# An antibody Fv against a winged helix-turn-helix domain

The target, a winged helix-turn-helix domain-containing protein from Chloroflexota: MARKANKNELQRLDDAIGSQPGHKSGFWARRFGWSREKTNRHLTTLNDEGFLYFEDDRGGLHPFDPDE

The starting antibody Fv: VH: QVQLQQSAAELARPGASVKMSCKASGYIFTQFPIHWIKQRPGQGLEWIGYIFAYKDEIEYNQKFRDKTTLTADKSSSTAYMQLSSLTSEDSAVYYCARKALFFNVFAYWGQGTLVTVSA VL: QAVVTQESALTTSPGETVTLTCRSSTGAIDDDDYVNWVQEKPDHLFTGLIGGNFIRMPGVPARFSGSLIGDKAALTITGAQTEDEAIYFCALLIDDVRVFGGGTKLTVL

The predicted pose of the binder on its target:
Amino acid sequence: MARKANKNELQRLDDAIGSQPGHKSGFWARRFGWSREKTNRHLTTLNDEGFLYFEDDRGGLHPFDPDE
Amino acid sequence: QVQLQQSAAELARPGASVKMSCKASGYIFTQFPIHWIKQRPGQGLEWIGYIFAYKDEIEYNQKFRDKTTLTADKSSSTAYMQLSSLTSEDSAVYYCARKALFFNVFAYWGQGTLVTVSA
Amino acid sequence: QAVVTQESALTTSPGETVTLTCRSSTGAIDDDDYVNWVQEKPDHLFTGLIGGNFIRMPGVPARFSGSLIGDKAALTITGAQTEDEAIYFCALLIDDVRVFGGGTKLTVL
């Protein structure tokens, strides 16, 4: 149950970042109603699973494609 | 493991230029900007700027815009900083640094390049 | 020109709790400022501790925590240890310039 709920939340976060790049992790935490710690764990998990991001100078998150 | 290996110390005269390097390993070089930071004894840390090879993006602290030139070579995963028109105020340790994946923190630092400007 | 201010020096003892602060001349530090904290140990050994005001970097001991207190950012060491003797810098982005504080020399006696 908790693992499946996390997988759904991970997909929602990745889709949202892809659709609206340039927002800080705090924005996503507020948008999804997650703690900063939970949001950090989700971002770390996404990165470990190969969903890559770069952080702009303001801290905003963007999809990263190493072939671009 | 992320490593930033900086070039050796430089001894230079006033008015000269020096170019130092920062070779990155252990990660995808283009995923992260390389930041440069100056430390003079007793003066703390000053942010110089960054180069983000992925977007060919360079940002300078205005204080250093006329002093520094940042470049990068994607094929060797190496960033460079050139200091021009050297004065005694440029004597410092210069660091390259990379931020963590998230949360805008300088997690990884090179060992520093000491520049000494003396007549 | 923006200034970030930290205590110049603090002294503590092993086992004690100590709090280092970071203040911006441009106003209150808030959730969107993303203050980061960096430790400098002897021989210019720099390590990132805290990012995003609150988030501990991997491998950083749990005794380190970041917070916002009033208008300032804070780094708290709960149960300081002798190896925590170091210089601690905060930094934040002000008008597209990354500004470091002057650094706090922490002595653990």

The site spanned helices, strands and loops of the target. VH lay against strand residues Y53 to E55, loop residues D57 and F64, and helical N40, L43 and N47. VL faced mainly basic residues: K24, R30, R36 and R58. Numbering is sequential along each chain, and antibody residues are labelled VH or VL.

All structures and binding effects here are model predictions, and experiments might show otherwise. Each variant was made from, and compared with, the best design so far, called the baseline.

## CDR-H2 and target F54

VH F52S replaced a phenyl ring that rested on target F54. Predicted binding was weaker. Serine made no steady contact, and VH K55 also lost touch with F54. A small polar side chain probably left too little surface to cover the target's ring.

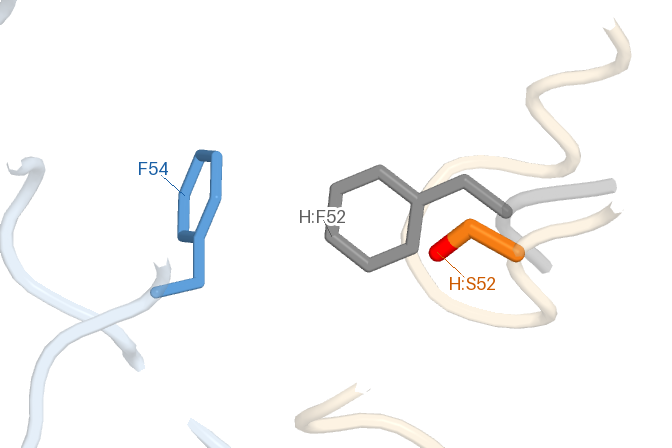
VH F52S beside target F54, with the old side chain in gray, the new one in orange and target residues in blue. Dashes in these pictures mark polar contacts in a single prediction; only those that persist from model to model count as bonds in the text.

## CDR-L1 and target K24 to G26

VL Y34D changed a tyrosine that packed against target K24 and hydrogen-bonded to S25 and to the backbone of S25 and G26. The modelled interface was about as good as before. Aspartate gave up those bonds but formed a salt bridge with K24. Elsewhere, VL D32 lost its bridge to target R30, and VH T30 met target F64. The gains and losses may have cancelled.

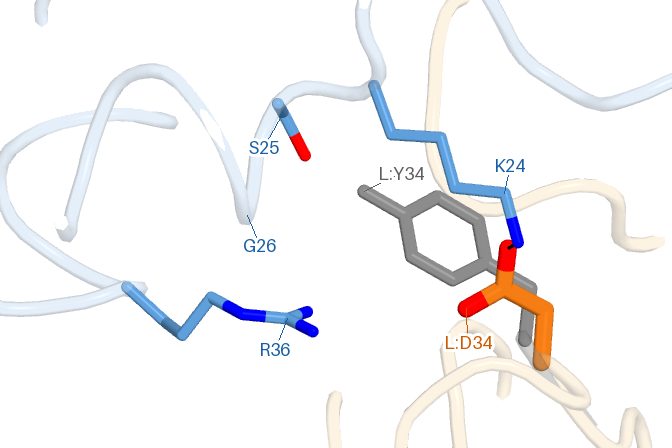
VL Y34D with target K24, S25, G26 and R36.

VL Y34Q put a neutral amide in place of the same hydrogen-bonding tyrosine. Predicted binding hardly moved. Glutamine kept only the packing against target K24, while VH K99 gained a salt bridge to target D57 and VH N104 bonded to its backbone. The tyrosine's hydrogen bonds thus seemed replaceable, and the baseline stood.

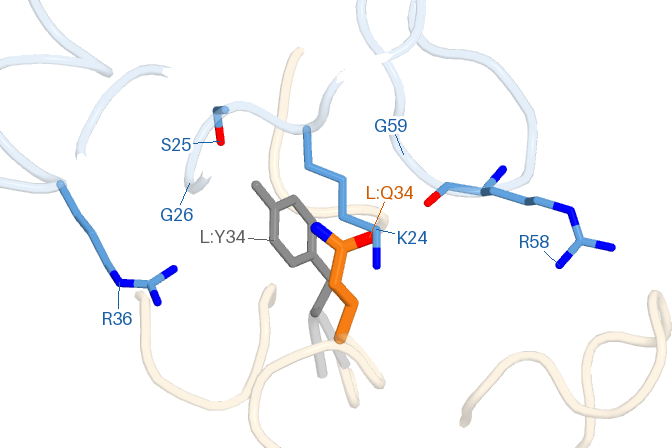
VL Y34Q with target K24, S25, G26, R36, R58 and G59.

## The VH loops around target Y53, F54 and F64

VH T30A and VH Q31W were made together. The threonine only grazed target F64, whereas the glutamine packed against it and hydrogen-bonded to the backbone of target Y53. The modelled interface deteriorated sharply. No reliable pose emerged, so new contacts could not be read. A bulky indole might fit poorly against the strand, but the effects of the two changes could not be separated.

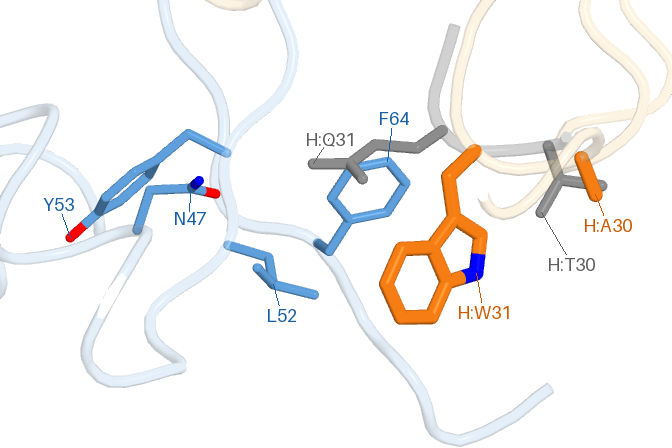
VH T30A and Q31W with target N47, L52, Y53 and F64.

The next variant combined VH I28K with VH Q31R, placing positive charges at two positions that touched target F64, one of which also bonded to the Y53 backbone. Predicted binding was far weaker, and the complex could not be modelled with confidence. Charged groups are costly to bury against a phenyl ring, which might have applied at either position.

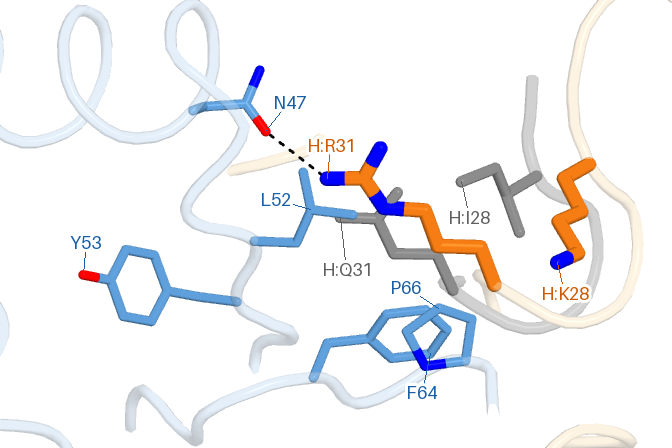
VH I28K and Q31R with target N47, L52, Y53, F64 and P66.

VH Q31R was then made alone, replacing the glutamine between target Y53 and F64 while keeping VH I28. The modelled interface again deteriorated severely, with no dependable pose. Arginine was therefore enough to cause such a loss, leaving the effect of VH I28K unknown. Although it can donate hydrogen bonds, its length and charge probably did not suit this spot.

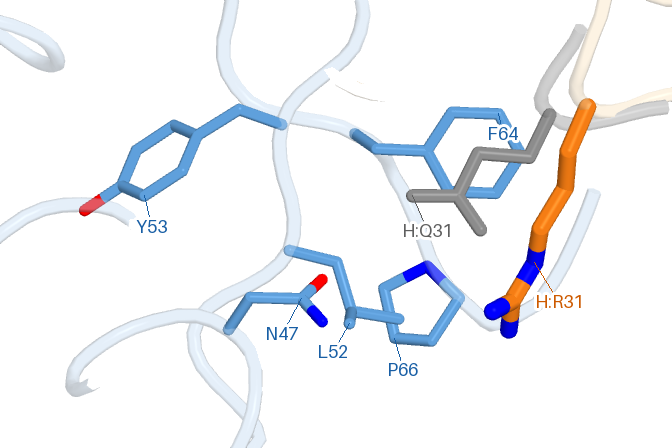
VH Q31R with target N47, L52, Y53, F64 and P66.

VH F52M exchanged the ring lying on target F54 for a flexible hydrophobic chain. Predicted binding became much weaker, and the Fv could not be placed reliably. Together with the serine variant, this suggested a need for a flat aromatic face rather than hydrophobicity alone. The contacts did not explain why methionine fared worse than serine.

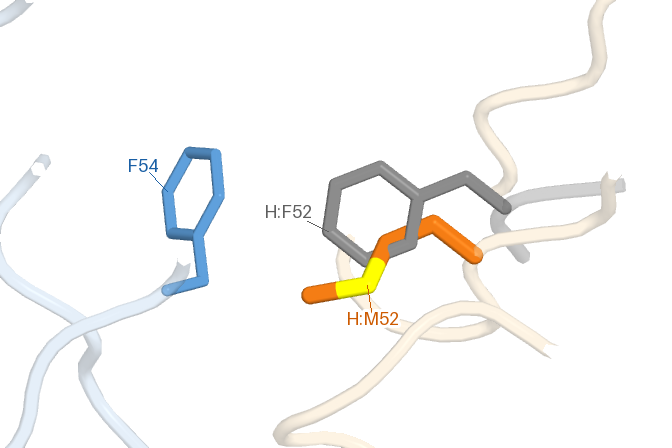
VH F52M beside target F54.

VH Y54N shortened a side chain that lay against target F54, F64 and E68. A large deterioration of the modelled interface followed, leaving no trustworthy pose. Asparagine presumably lacked the reach and flat surface to cover this aromatic patch.

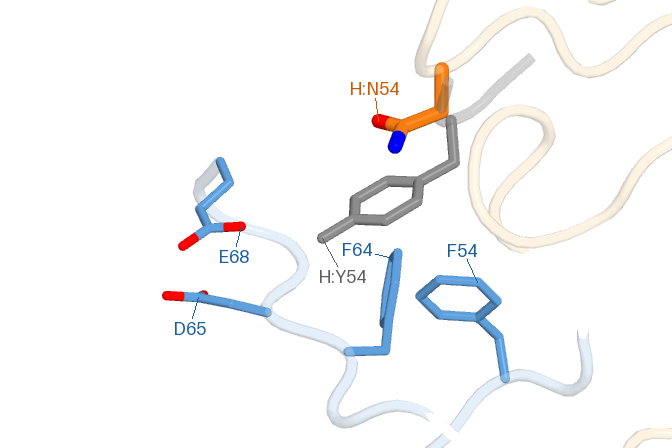
VH Y54N with target F54, F64, D65 and E68.

VH Q31L substituted a nonpolar side chain of similar size for the glutamine that touched target F64 and bonded to the Y53 backbone. Predicted binding was far weaker, again without a credible pose. Leucine cannot form a side-chain hydrogen bond. Taken together, the variants at this position suggested that both glutamine's dimensions and its neutral amide mattered.

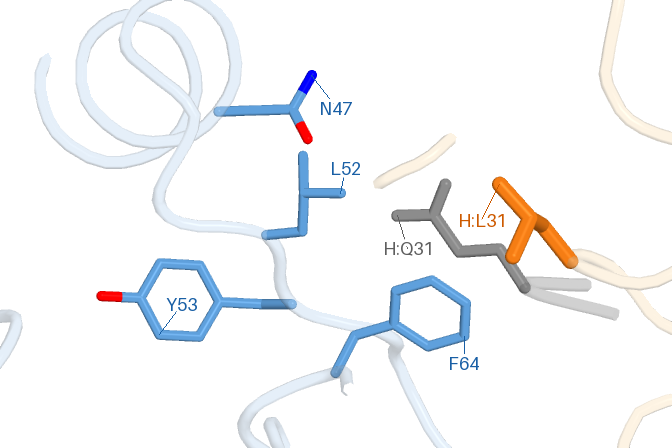
VH Q31L with target N47, L52, Y53 and F64.

## The charged contacts at target D56 to R58 and R30

VH P33Y changed a CDR-H1 proline that had no steady contact with the target. The modelled interface improved, and this variant became the baseline. Tyrosine packed against target D56, probably adding buried surface where proline had been too short to reach.

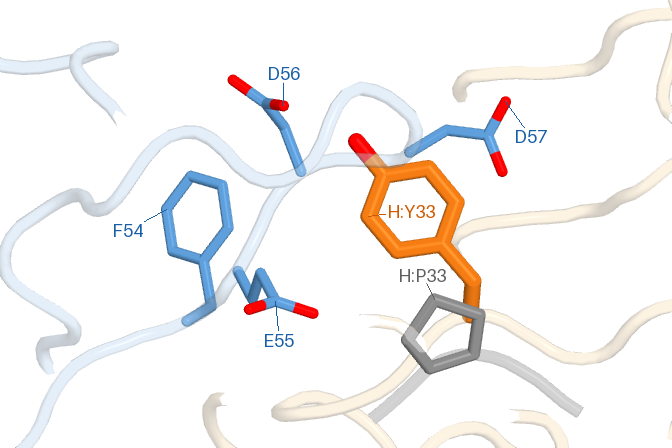
VH P33Y with target F54, E55, D56 and D57.

VL L93R replaced a CDR-L3 leucine that leaned on target R58. Predicted binding was essentially unchanged, and the change was not kept at this stage. Arginine still packed against R58, and added a salt bridge to target D57 and a hydrogen bond to its backbone. VH Y33 also bonded to that backbone. However, the arginine sat near the positive charge of R58, and VL D96 near the negative charge of D57, so repulsion may have offset the gains.

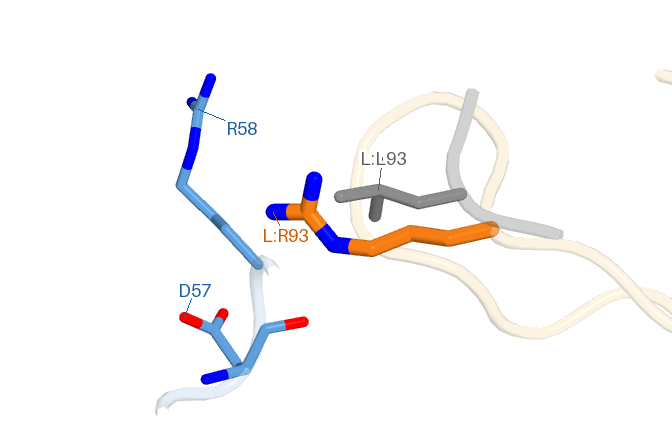
VL L93R with target D57 and R58.

VL D32T removed a carboxylate that formed a salt bridge with target R30, at a position that also made a backbone hydrogen bond to K24. The modelled interface held level. Threonine kept the backbone bond and lost the bridge, which evidently contributed little, as is common for ion pairs exposed to water.

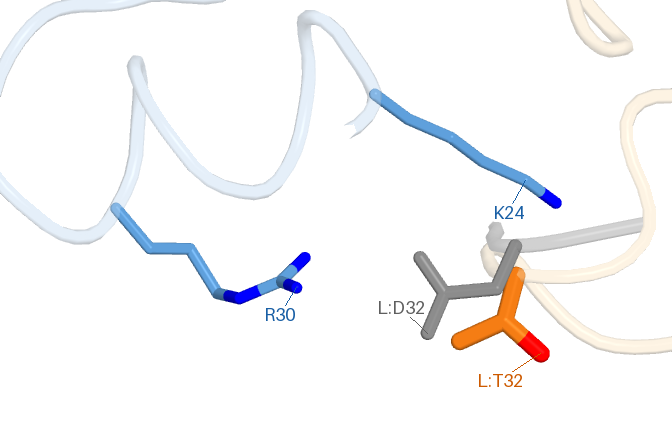
VL D32T with target K24 and R30.

VH Y33K put lysine in place of the newly acquired tyrosine on target D56. Predicted binding was much weaker. Lysine formed a salt bridge with target D57, and VH Q31 bonded to N47, but the packing on D56 disappeared. VH E59 also came near the like charge of D57, and VL D96 lost a bridge to R58. The ring's broad surface was apparently worth more than a complementary charge.

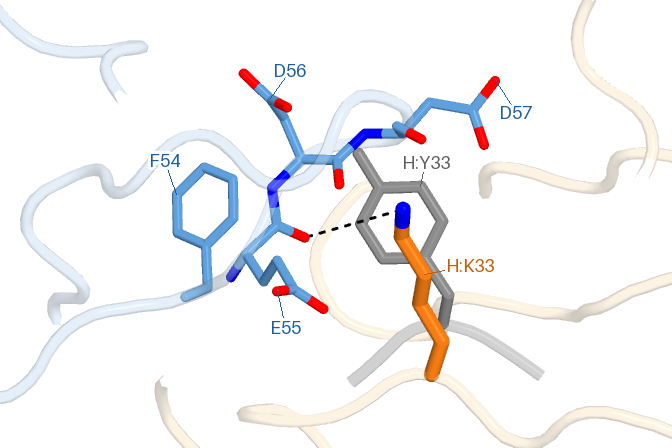
VH Y33K with target F54, E55, D56 and D57.

## CDR-H3 and the flanking loops

VH Y54H and VH F102Y altered two aromatic residues at once. In this baseline, the tyrosine packed against target F54, F64 and E68 and hydrogen-bonded to E68 and the D65 backbone. The phenylalanine nestled among target L43, Y53 and L61. The modelled interface neither improved nor deteriorated appreciably.

Histidine retained only the packing on F64 and E68. The new tyrosine kept L43 and L61, lost Y53 and bonded to the L43 backbone, while VL Y34 lost a hydrogen bond to target S25. Keeping rings at both positions may explain the tolerance, although opposing effects could not be excluded.

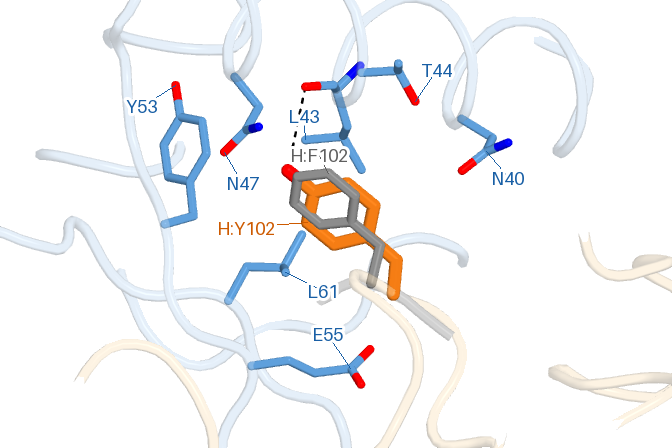
VH F102Y with target N40, L43, T44, N47, Y53, E55 and L61.

VH N104R was paired with VL L93R. The asparagine had touched target G59 and made a backbone hydrogen bond to E55, and the leucine had rested on R58. Predicted binding was stronger, and both changes entered the baseline.

VL R93 repeated its earlier contacts with target D57 and R58, whereas VH R104 only brushed E55, R58 and G59. VH Y33 again bonded to the D57 backbone, VH L101 moved from N47 to E55, and VH F102 gained a backbone hydrogen bond to N40. VH F103 lost its packing on N40, and VH Y54 its bond to D65. Since VL L93R alone had made no clear difference, VH N104R seemed necessary for the gain, perhaps by resettling CDR-H3. Whether it would have sufficed alone was untested.

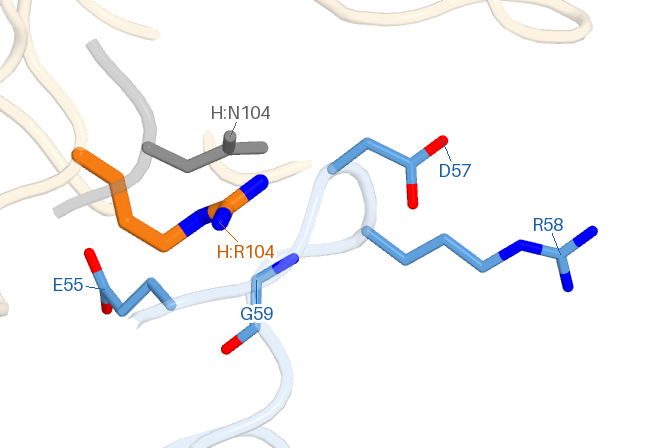
VH N104R with target E55, D57, R58 and G59.

## CDR-L2 and CDR-H2 at opposite sides of the site

VL F54D introduced an acid in place of a ring that by now made only marginal contact with target R36. Predicted binding stayed about the same. Aspartate formed a salt bridge with R36, and VH T30 touched F64, but VH F102 lost contact with Y53 and VL D32 lost its backbone bond to K24. These losses may have balanced the new ion pair.

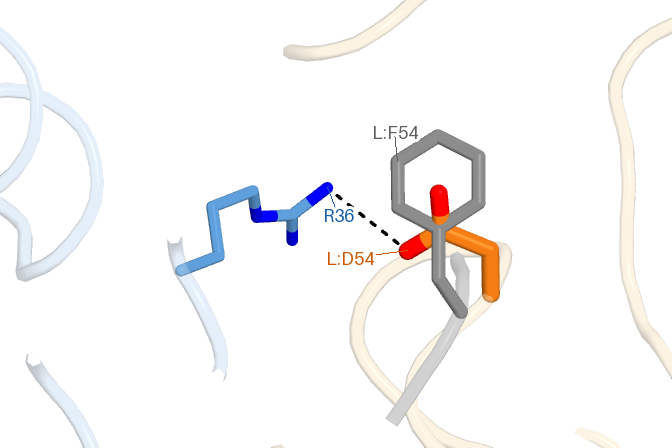
VL F54D beside target R36.

VL I55L shifted the branch point of a side chain that packed against target R36 and E37. The modelled interface improved, and the change was carried forward. Leucine touched only E37, and VH F102 lost its backbone bond to N40. A better steric fit against the helix was possible, but the contacts did not account for the gain.

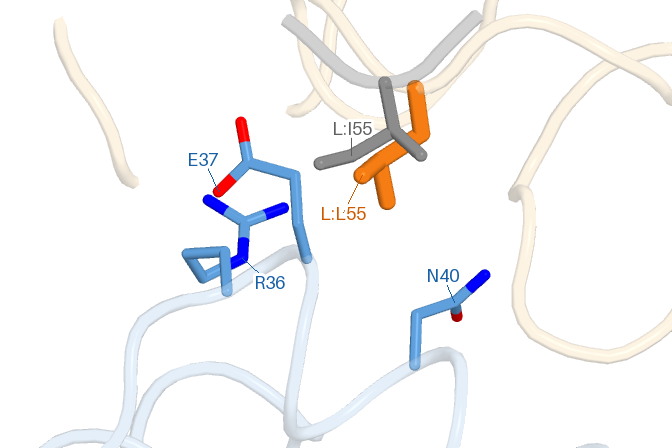
VL I55L with target R36, E37 and N40.

VH K55L replaced a lysine that lay against target F54. There was no clear shift in predicted binding, so the lysine stayed. Leucine packed against the same ring, suggesting that the contact needed only a stretch of hydrocarbon.

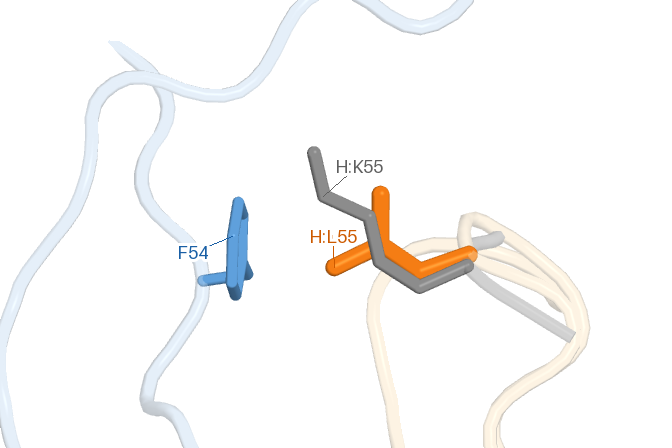
VH K55L beside target F54.

## The interface as a whole

The best design carried VH P33Y, VH N104R, VL I55L and VL L93R. Its predicted binding was far stronger than that of the starting Fv, and its interface was modelled with confidence.

Its sequence: VH: QVQLQQSAAELARPGASVKMSCKASGYIFTQFYIHWIKQRPGQGLEWIGYIFAYKDEIEYNQKFRDKTTLTADKSSSTAYMQLSSLTSEDSAVYYCARKALFFRVFAYWGQGTLVTVSA VL: QAVVTQESALTTSPGETVTLTCRSSTGAIDDDDYVNWVQEKPDHLFTGLIGGNFLRMPGVPARFSGSLIGDKAALTITGAQTEDEAIYFCALRIDDVRVFGGGTKLTVL

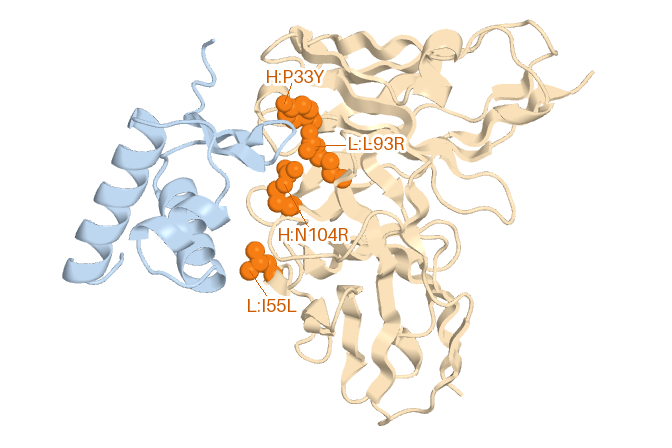
The final complex, with the target in pale blue, the Fv in pale orange and the side chains that differ from the start as orange spheres.

The predictions favored a binder anchored by VH on target Y53, F54 and F64. That meant glutamine at VH 31 to bond to the strand backbone, phenylalanine at VH 52, and a ring at VH 54. They also favored tyrosine at VH 33 over target D56 and D57, arginines at VH 104 and VL 93 as a pair near the D57 to G59 turn, and leucine at VL 55 against E37. VH 102 remained aromatic among target L43, Y53 and L61, though no other class of side chain was tried there.

VL 32, 34 and 54 and VH 55 tolerated the alternatives tested, and a new salt bridge did not by itself ensure stronger predicted binding. The changes to avoid were bulky, charged or purely nonpolar replacements at VH 31, and loss of the ring at VH 33, 52 or 54.